The target was the serine protease spb1 from Bdellovibrio, or possibly one domain of it. The site combined a short helical turn, strands and loops, and a helical minibinder of 88 residues was designed against it.

Target sequence: MKVLLLLISIGAFLGCARPDYISAQEWQRLNGNPLPANTCTGEFKALGICARLQWTKTPNSTEAQEFLLELQGDTSLFDDISIILWMPSMGHGSAPVKIEKLSATQYRITNVYFIMPGDWDVRMSLKKSGQTLDQLFIPLMVP

Starting binder: GFERFLQFIAGYARQTEHLAAELERDRDDPAARAEDRRILREALDEFDDMYDEMLRDAARNPRAARRLRREVRALRRRHRRFRRIPLD

Backbone model:
Amino acid sequence: MKVLLLLISIGAFLGCARPDYISAQEWQRLNGNPLPANTCTGEFKALGICARLQWTKTPNSTEAQEFLLELQGDTSLFDDISIILWMPSMGHGSAPVKIEKLSATQYRITNVYFIMPGDWDVRMSLKKSGQTLDQLFIPLMVP
Amino acid sequence: GFERFLQFIAGYARQTEHLAAELERDRDDPAARAEDRRILREALDEFDDMYDEMLRDAARNPRAARRLRREVRALRRRHRRFRRIPLD
């Protein structure tokens, strides 16, 4: 049961509750910027892995946000993901995000805080045994 | 520019408040609390580095430098309470 805004405590599942995330269709209804089904936000080109970022709210600079990261491709090629938020024009980032692996293909990314408006990268790296195998930078204009 | 530093300072203050709230929310989950403490410490350390850089960059404009020093001092006072949270 992955529903309901105000129902954080759902019976015996309080500590294991999945976050609400927005499908492409739901995104269109809520924010006007839908991601069509089976589209990539970006691609890890070395490994051929498609990444979709599904935001719970339109990215903004006023509050912490989260997104669901969905991967399509052979996810057995890596064993770790790192993600940072970086603002190239200022030469600084933000506090570390939290990364929760939900499955081989899905990660919940929280504490996503674009601390000021402007051009931000979501910089992602796929790793194996501590070595970076691939990188994907998603550029966002954050109001 | 100077205005961009003020935006950074304001955004950092909001981020710090968010991290402190996450730490309180997770008070009954030791693993989550440990991660929250690590994240807050890393944020404070990065912010200290940025503060030092901003102060150096502002040195060429005395009025901007004075205002920035005031803002940084106030925020460093707030940071002292967060630095008392043990890492482990």

At the start, the binder's first helix lay against target Met90, His92, Ala95, Tyr113, Ile115 and Met116, a largely nonpolar surface. Its second helix met target His92, Pro96 and Lys98. All structures and binding outcomes here came from computational prediction, and none was measured.

## Candidate 1: position 43

Histidine in place of the binder's Ala43 left predicted binding about the same. The alanine, on the second helix, had only grazed target Ala95. The larger ring rested against it, but binder Phe8 lost contact with target His92, and the two changes may have offset each other. The starting design remained the running best.

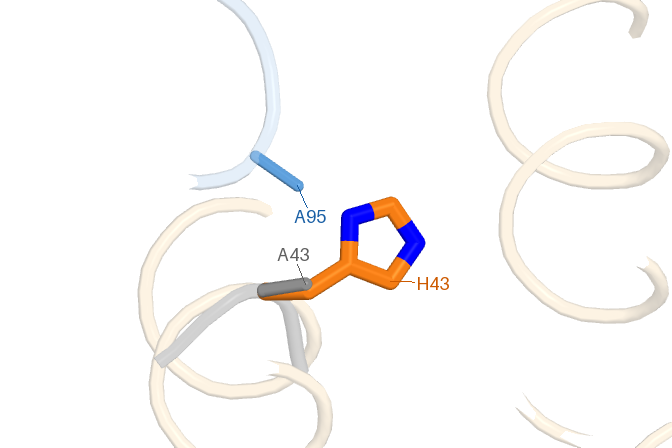
Histidine in place of Ala43 beside target Ala95, with the old side chain gray, the new one orange and the target blue. These views use one predicted model apiece and draw its polar contacts as dashes; the discussion ignores those that don't recur across predictions.

## Candidate 2: position 19

Asparagine in place of Leu19 was predicted to strengthen binding. The leucine, on the first helix, had hardly reached target Ala95 and Asn111, whereas the asparagine hydrogen-bonded to Asn111. An amide can both donate and accept hydrogen bonds, which probably suited this polar neighbour better than a hydrocarbon did. Elsewhere, binder Phe8 gained contact with target Trp120, and binder Glu46 formed a hydrogen bond to target His92. This candidate became the running best.

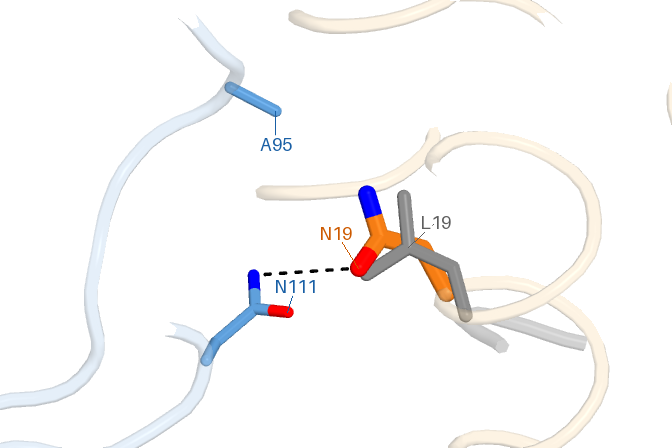
Asparagine in place of Leu19, with target Ala95 and Asn111.

## Candidate 3: positions 18, 54 and 83

With arginine in place of His18, leucine in place of Met54 and glutamate in place of Arg83, the modelled interaction was essentially unchanged. On the first helix, His18 had lain against target Ala64 and Tyr113, and arginine kept only Tyr113. Positions 54 and 83 had no lasting target contact before or after. Binder Phe5 gained target His92, while binder Arg14 lost a hydrogen bond to the target's Ile115 backbone. The mutations were not kept.

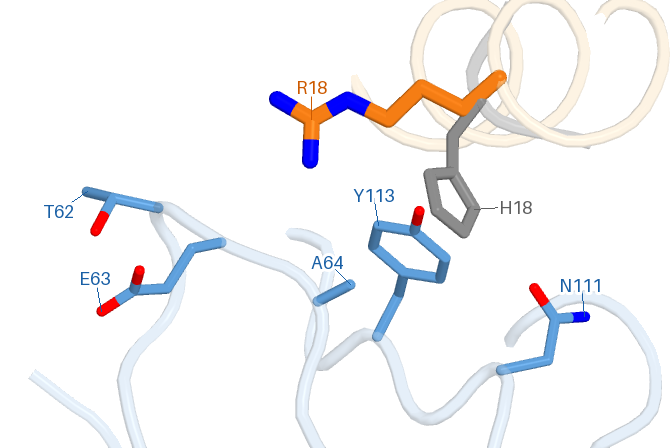
Arginine in place of His18, with target residues including Ala64, Asn111 and Tyr113.

## Candidate 4: positions 16, 18 and 57

Isoleucine in place of Thr16, arginine in place of His18 and alanine in place of Asp57 made no appreciable difference to predicted binding. Arg18 again traded away target Ala64 and kept Tyr113, this time adding a hydrogen bond to the target's Thr62 backbone. Binder Arg14 again lost its backbone bond, perhaps cancelling that gain. Positions 16 and 57 stayed out of the interface, and the running best stood.

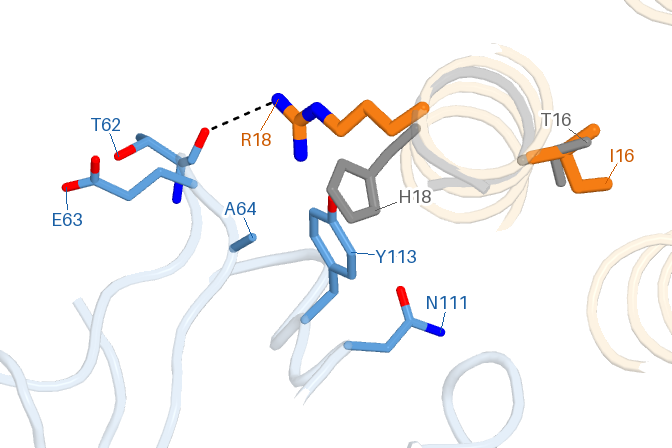
Arginine in place of His18 and isoleucine in place of Thr16, with target residues including Thr62, Ala64 and Tyr113.

## Candidate 5: positions 18, 54 and 76

With arginine in place of His18, leucine in place of Met54 and glutamate in place of Arg76, the modelled interaction got stronger. Arg18 lay against target Tyr113, while Leu54 on the second helix and Glu76 on the third made no lasting target contact. Binder Phe5 switched from target Met90 to His92, and binder Arg14 lost its backbone bond.

These contacts closely resembled those of candidate 3 and did not explain the gain. The two differed only in which third-helix arginine became glutamate, so an indirect effect from that helix was possible. All three mutations were carried forward in the new running best.

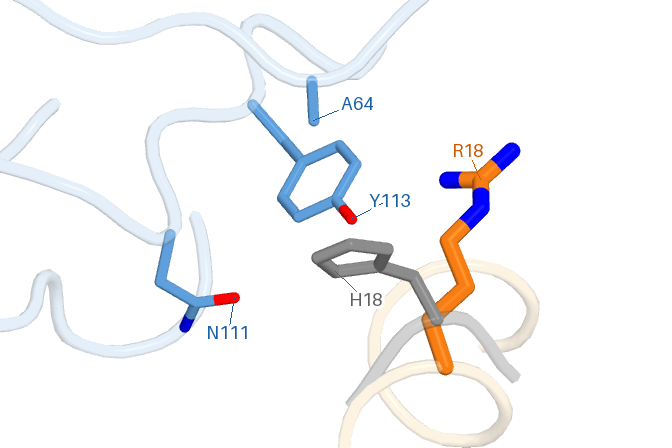
Arginine in place of His18, with target Ala64, Asn111 and Tyr113.

## Candidate 6: positions 6, 57 and 59

Predicted binding held steady with alanine in place of Leu6, alanine in place of Asp57 and arginine in place of Ala59. None of these positions engaged the target in either form, which probably explained their tolerance of changes in size and charge. None of the mutations was kept.

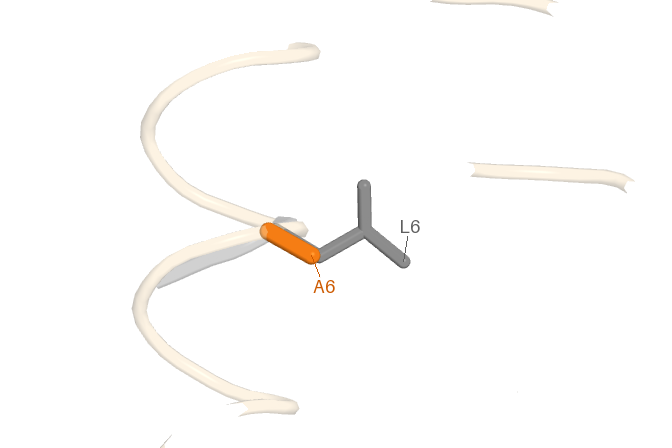
Alanine in place of Leu6, with no target residue near enough to draw.

## Candidate 7: positions 35, 39 and 53

Alanine in place of Glu35, valine in place of Ile39 and phenylalanine in place of Glu53, all on the second helix, were predicted to weaken binding. Ala35 scarcely reached target Lys98, where the glutamate had rested, although Val39 still met target Pro96 and Lys98. Phe53 lost the glutamate's hydrogen bond to target His92. Binder Glu46 gained packing against His92, but Phe5 lost that residue and Phe8 lost target Trp120. Removing acids beside a lysine and a histidine was a plausible cause, and the set was dropped.

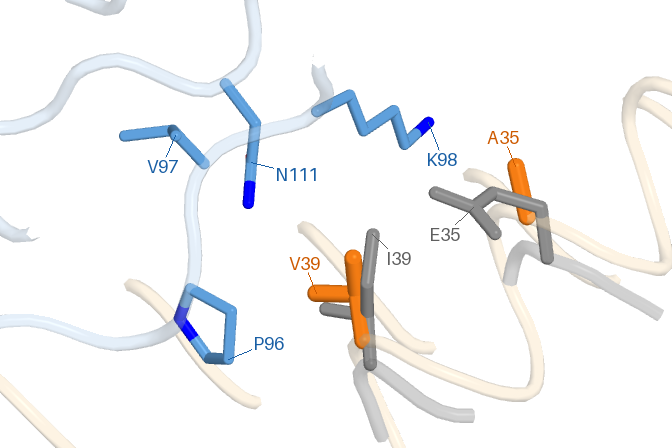
Valine in place of Ile39 and alanine in place of Glu35, with target Pro96, Val97, Lys98 and Asn111.

## Candidate 8: positions 12, 15 and 46

The modelled interaction got much weaker with leucine in place of Tyr12, asparagine in place of Gln15 and tryptophan in place of Glu46. Tyr12 had covered target Ser94, Ala95 and Ile115, and leucine missed Ala95. Asn15, one carbon shorter than glutamine, lost both its packing against Ala95 and its hydrogen bond to that residue's backbone. Trp46 exchanged a hydrogen bond to target His92 for packing there and a bond to the target's Gly93 backbone. Binder Phe5 and Phe8 also shed contacts, suggesting that the first helix sat less snugly. The candidate was discarded.

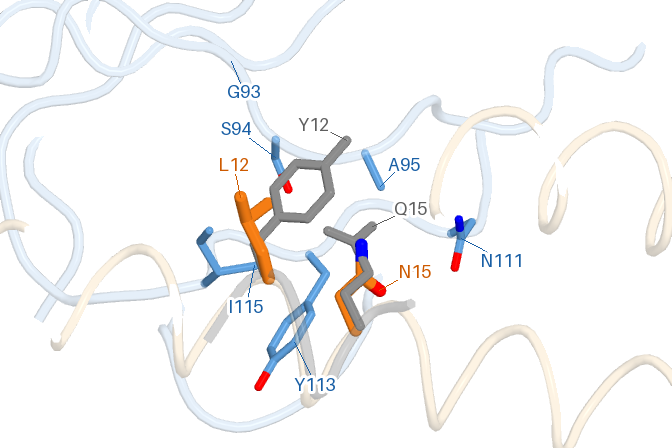
Asparagine in place of Gln15 and leucine in place of Tyr12, with target residues including Ser94, Ala95, Tyr113 and Ile115.

## Candidate 9: positions 11, 12 and 14

Aspartate in place of Gly11, isoleucine in place of Tyr12 and glutamate in place of Arg14 were predicted to weaken binding greatly. The binder could no longer be placed reliably, so its new contacts were unknown. Gly11 and Arg14 had both skimmed target Ile115. Acids beside that nonpolar side chain, the loss of the tyrosine ring, or both could have been responsible. The running best was retained.

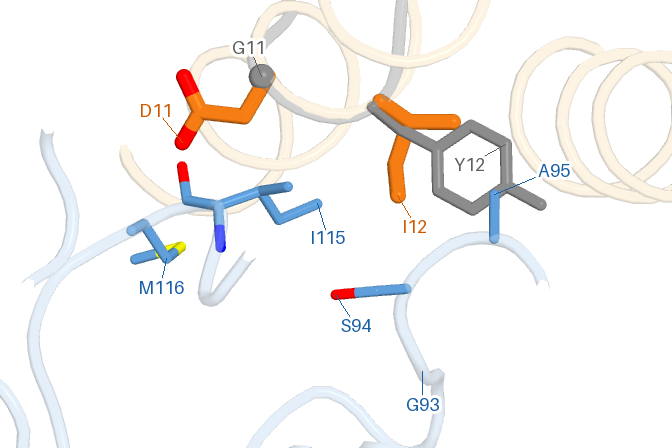
Isoleucine in place of Tyr12 and aspartate in place of Gly11, laid onto the earlier pose near target Ser94, Ala95 and Ile115.

## Candidate 10: positions 8, 15 and 50

With asparagine in place of Phe8, arginine in place of Gln15 and valine in place of Met50, the modelled interaction got far weaker, and no dependable pose emerged. Phe8 had nestled among target Met87, Met90, His92, Gly93, Ile115, Met116 and Trp120, a mostly hydrophobic pocket that a small amide would probably fill poorly. Gln15's bond to target Ala95 and Met50's contact with His92 were also at stake, so no single mutation could be blamed. None was kept.

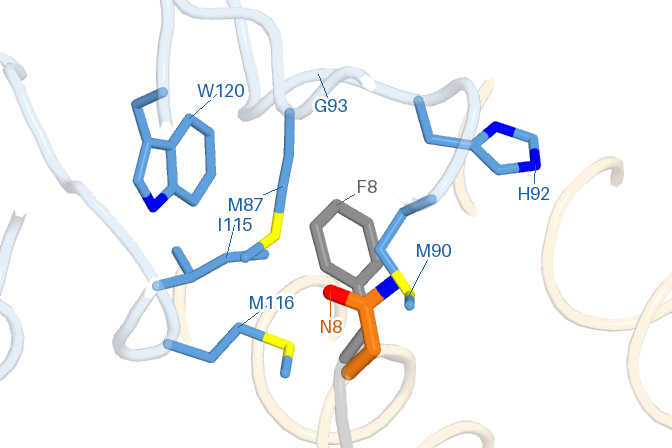
Asparagine in place of Phe8, laid onto the earlier pose among target residues including Met90, His92, Met116 and Trp120.

## Candidate 11: positions 8, 35 and 39

Predicted binding weakened sharply with glutamate in place of Phe8 and leucine in place of both Glu35 and Ile39. Again the binder's position was uncertain. Burying a charge in the pocket that had held Phe8 would be costly, although the other mutations also replaced the residues resting on target Pro96 and Lys98. The running best stayed as it was.

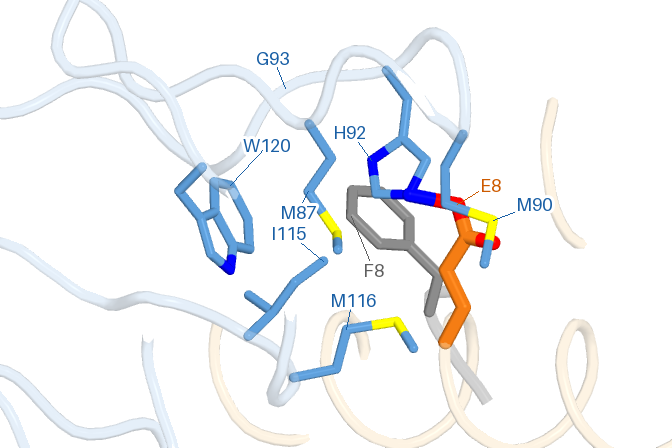
Glutamate in place of Phe8, with target residues including Met87, Met90, Ile115 and Trp120.

## Candidate 12: positions 11, 12 and 14

Alanine in place of Gly11, leucine in place of Tyr12 and leucine in place of Arg14 made the modelled interaction much weaker. Ala11 now pressed against target Ile115, Leu12 kept the tyrosine's partners, and Leu14 lost a marginal contact. Binder Arg4 and Arg18 even gained hydrogen bonds, to the target's Pro117 backbone and to Tyr113 respectively. The contacts did not account for so large a drop, though leucine may have fitted less well than a flat ring. The mutations were dropped.

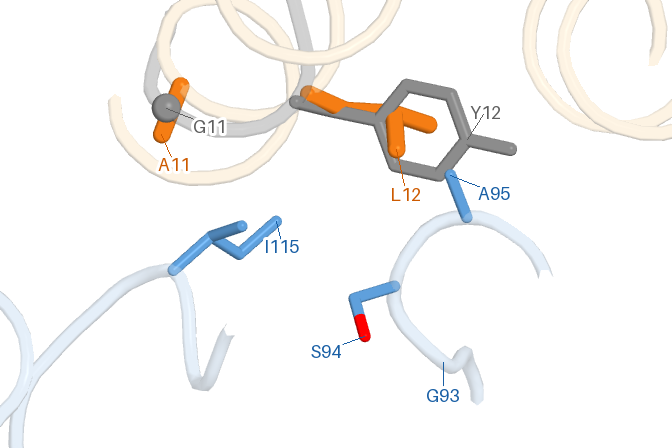
Leucine in place of Tyr12 and alanine in place of Gly11, with target Gly93, Ser94, Ala95 and Ile115.

## Candidate 13: positions 12, 42 and 53

Phenylalanine in place of Tyr12, with aspartate in place of both Glu42 and Glu53, was predicted to weaken binding. Phe12 still covered the same target residues, Asp42 still met target Pro96, and Asp53 still hydrogen-bonded to target His92. With the partners unchanged, the missing hydroxyl or the shorter reach of the acids could only be suspected. The set was not adopted.

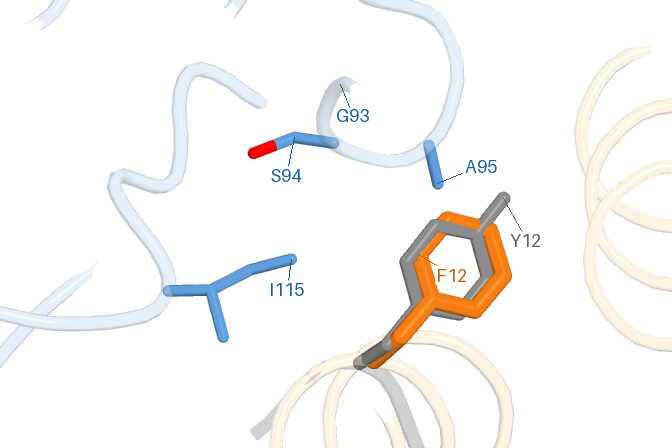
Phenylalanine in place of Tyr12, with target Gly93, Ser94, Ala95 and Ile115.

## Candidate 14: position 57

Alanine in place of Asp57, on its own, left the modelled interaction about as strong as before. Neither side chain engaged the target, though binder Phe5 lost contact with target His92. As in candidates 4 and 6, this acid appeared dispensable, but removing it offered no advantage and the mutation was not kept.

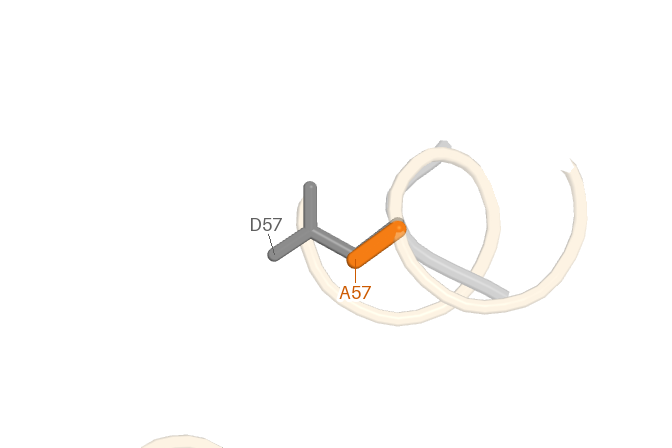
Alanine in place of Asp57, with no target residue close enough to show.

## Candidate 15: positions 8, 11 and 42

Serine in place of Phe8, leucine in place of Gly11 and phenylalanine in place of Glu42 greatly weakened predicted binding. No trustworthy pose was found. Serine would probably leave the hydrophobic pocket mostly empty, while the bulkier residues at 11 and 42 might crowd target Ile115 and Pro96. The candidate was set aside.

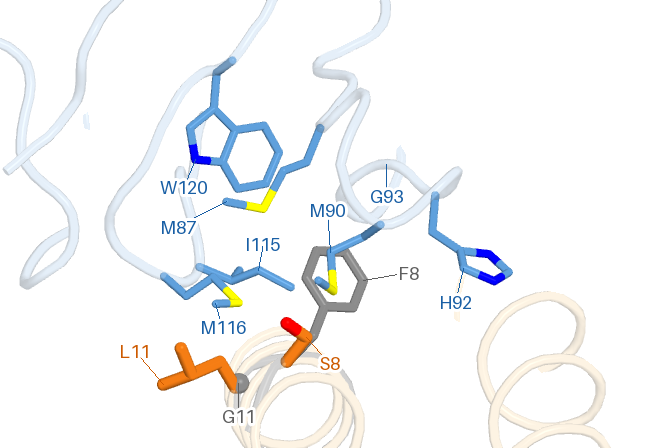
Serine in place of Phe8 and leucine in place of Gly11, laid onto the earlier pose near target Met90, Ile115, Met116 and Trp120.

## Candidate 16: positions 4, 22 and 50

The modelled interaction got weaker with phenylalanine in place of Arg4, glutamine in place of Glu22 and leucine in place of Met50. Arg4 had lain along target Met90 and Met116, which the ring only brushed, perhaps because it lacked arginine's flexible reach. Position 22 stayed at the fringe of target Lys98, and Leu50 still met target His92. Binder Phe5 lost His92 and Phe8 lost target Trp120. The running best was unchanged.

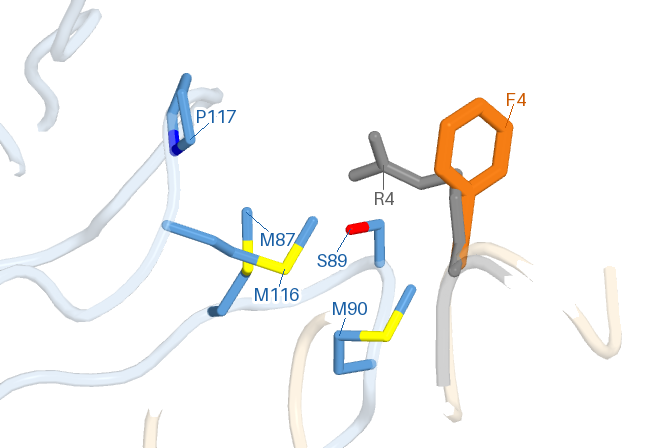
Phenylalanine in place of Arg4, with target residues including Met90, Met116 and Pro117.

## Candidate 17: position 51

Isoleucine in place of Tyr51 had little effect on predicted binding. This second-helix position had no lasting target contact with either side chain, so the interface apparently did not need its ring. The mutation was not carried forward.

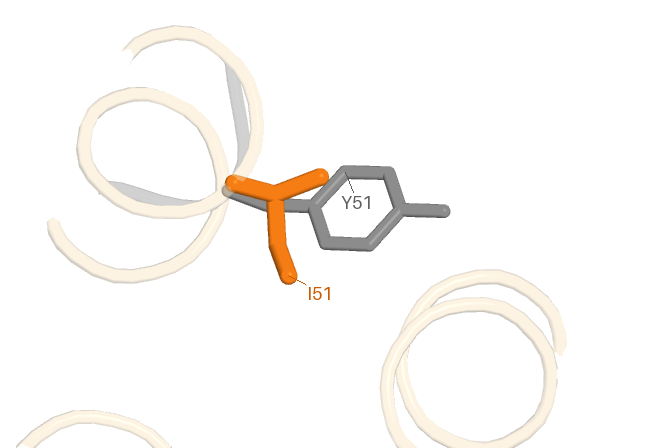
Isoleucine in place of Tyr51, with no target residue within drawing distance.

## Candidate 18: positions 8, 12 and 46

Tyrosine in place of Phe8, phenylalanine in place of Tyr12 and tyrosine in place of Glu46 were predicted to weaken binding. Tyr8 stayed in the pocket and hydrogen-bonded to the backbone of target His92 and Gly93. Phe12 kept its predecessor's partners. Tyr46 kept the bond to His92, packed against His92 and Gly93, and bonded to the Gly93 backbone, while binder Phe5 regained target Met90. The added contacts did not explain the decline, though new hydrogen bonds need not repay the cost of taking polar groups out of water. The set was dropped.

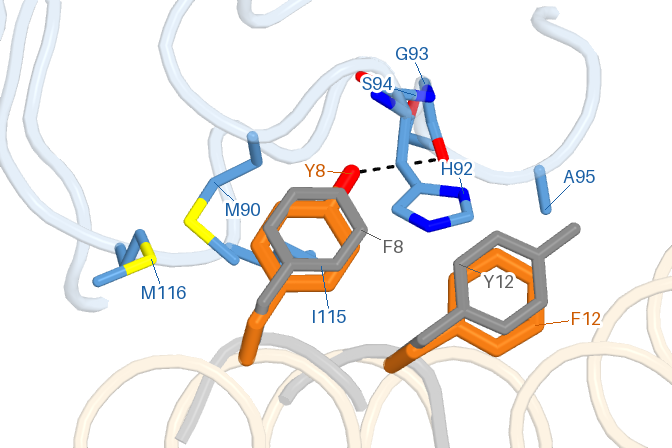
Tyrosine in place of Phe8 and phenylalanine in place of Tyr12, with target residues including His92, Gly93, Ala95 and Ile115.

## Candidate 19: position 43

With leucine in place of Ala43, the modelled interaction got weaker. Leucine pressed against target Ala95 and Pro96, which alanine had only skimmed. Meanwhile, binder Phe8 lost target Gly93, Tyr12 lost Ala95, and Gln15 lost its bond to the Ala95 backbone. As with histidine in candidate 1, extra bulk seemed to buy local contact at the first helix's expense, here at a net cost. Alanine was retained.

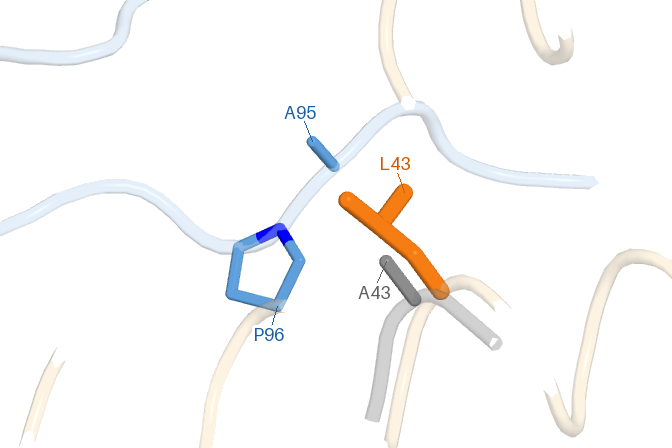
Leucine in place of Ala43, with target Ala95 and Pro96.

## The best design and what the target favored

Candidate 5 was the best overall, with a confidently modelled interface and much stronger predicted binding than the start. It carried arginine in place of His18, asparagine in place of Leu19, leucine in place of Met54 and glutamate in place of Arg76.

Final binder: GFERFLQFIAGYARQTERNAAELERDRDDPAARAEDRRILREALDEFDDMYDELLRDAARNPRAARRLRREVRALERRHRRFRRIPLD

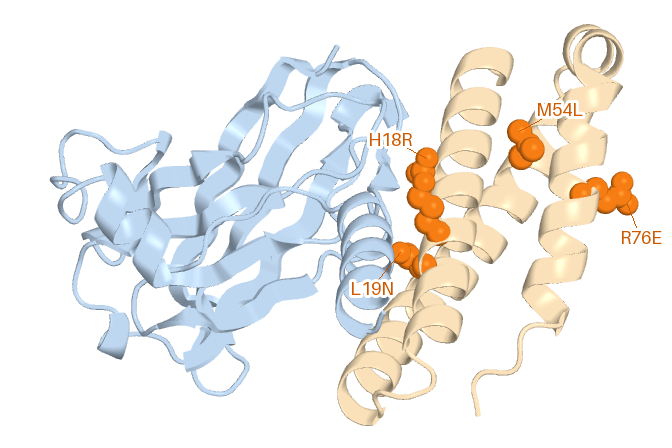
The final complex, with the target pale blue, the binder pale orange and side chains that differ from the start as orange spheres.

On the binder's first helix, the predictions favored Phe8 in the hydrophobic pocket around target Met90, Met116 and Trp120, Tyr12 across target Ser94, Ala95 and Ile115, and Gln15 reaching the Ala95 backbone. Every candidate that replaced one of these fared worse, though always with other mutations present. The clearest single gain came from Asn19, an amide facing target Asn111. Long side chains at the edges, Arg4 on the target's methionines and Arg18 on its Tyr113, completed this face.

On the second helix, the favored design set Glu35 and Asp36 beside target Lys98, with Asp36 forming a salt bridge, and Ile39 and Glu42 against target Pro96. Glu46 and Glu53 hydrogen-bonded to target His92, which binder Met50 and Phe5 also flanked. The predictions argued against leucine at 43 and, less directly, against small polar or charged residues at 8, aliphatic ones at 12, and anything larger than glycine at 11. They favored preserving the fit around the pocket and the Ala95 loop over simply adding contacts.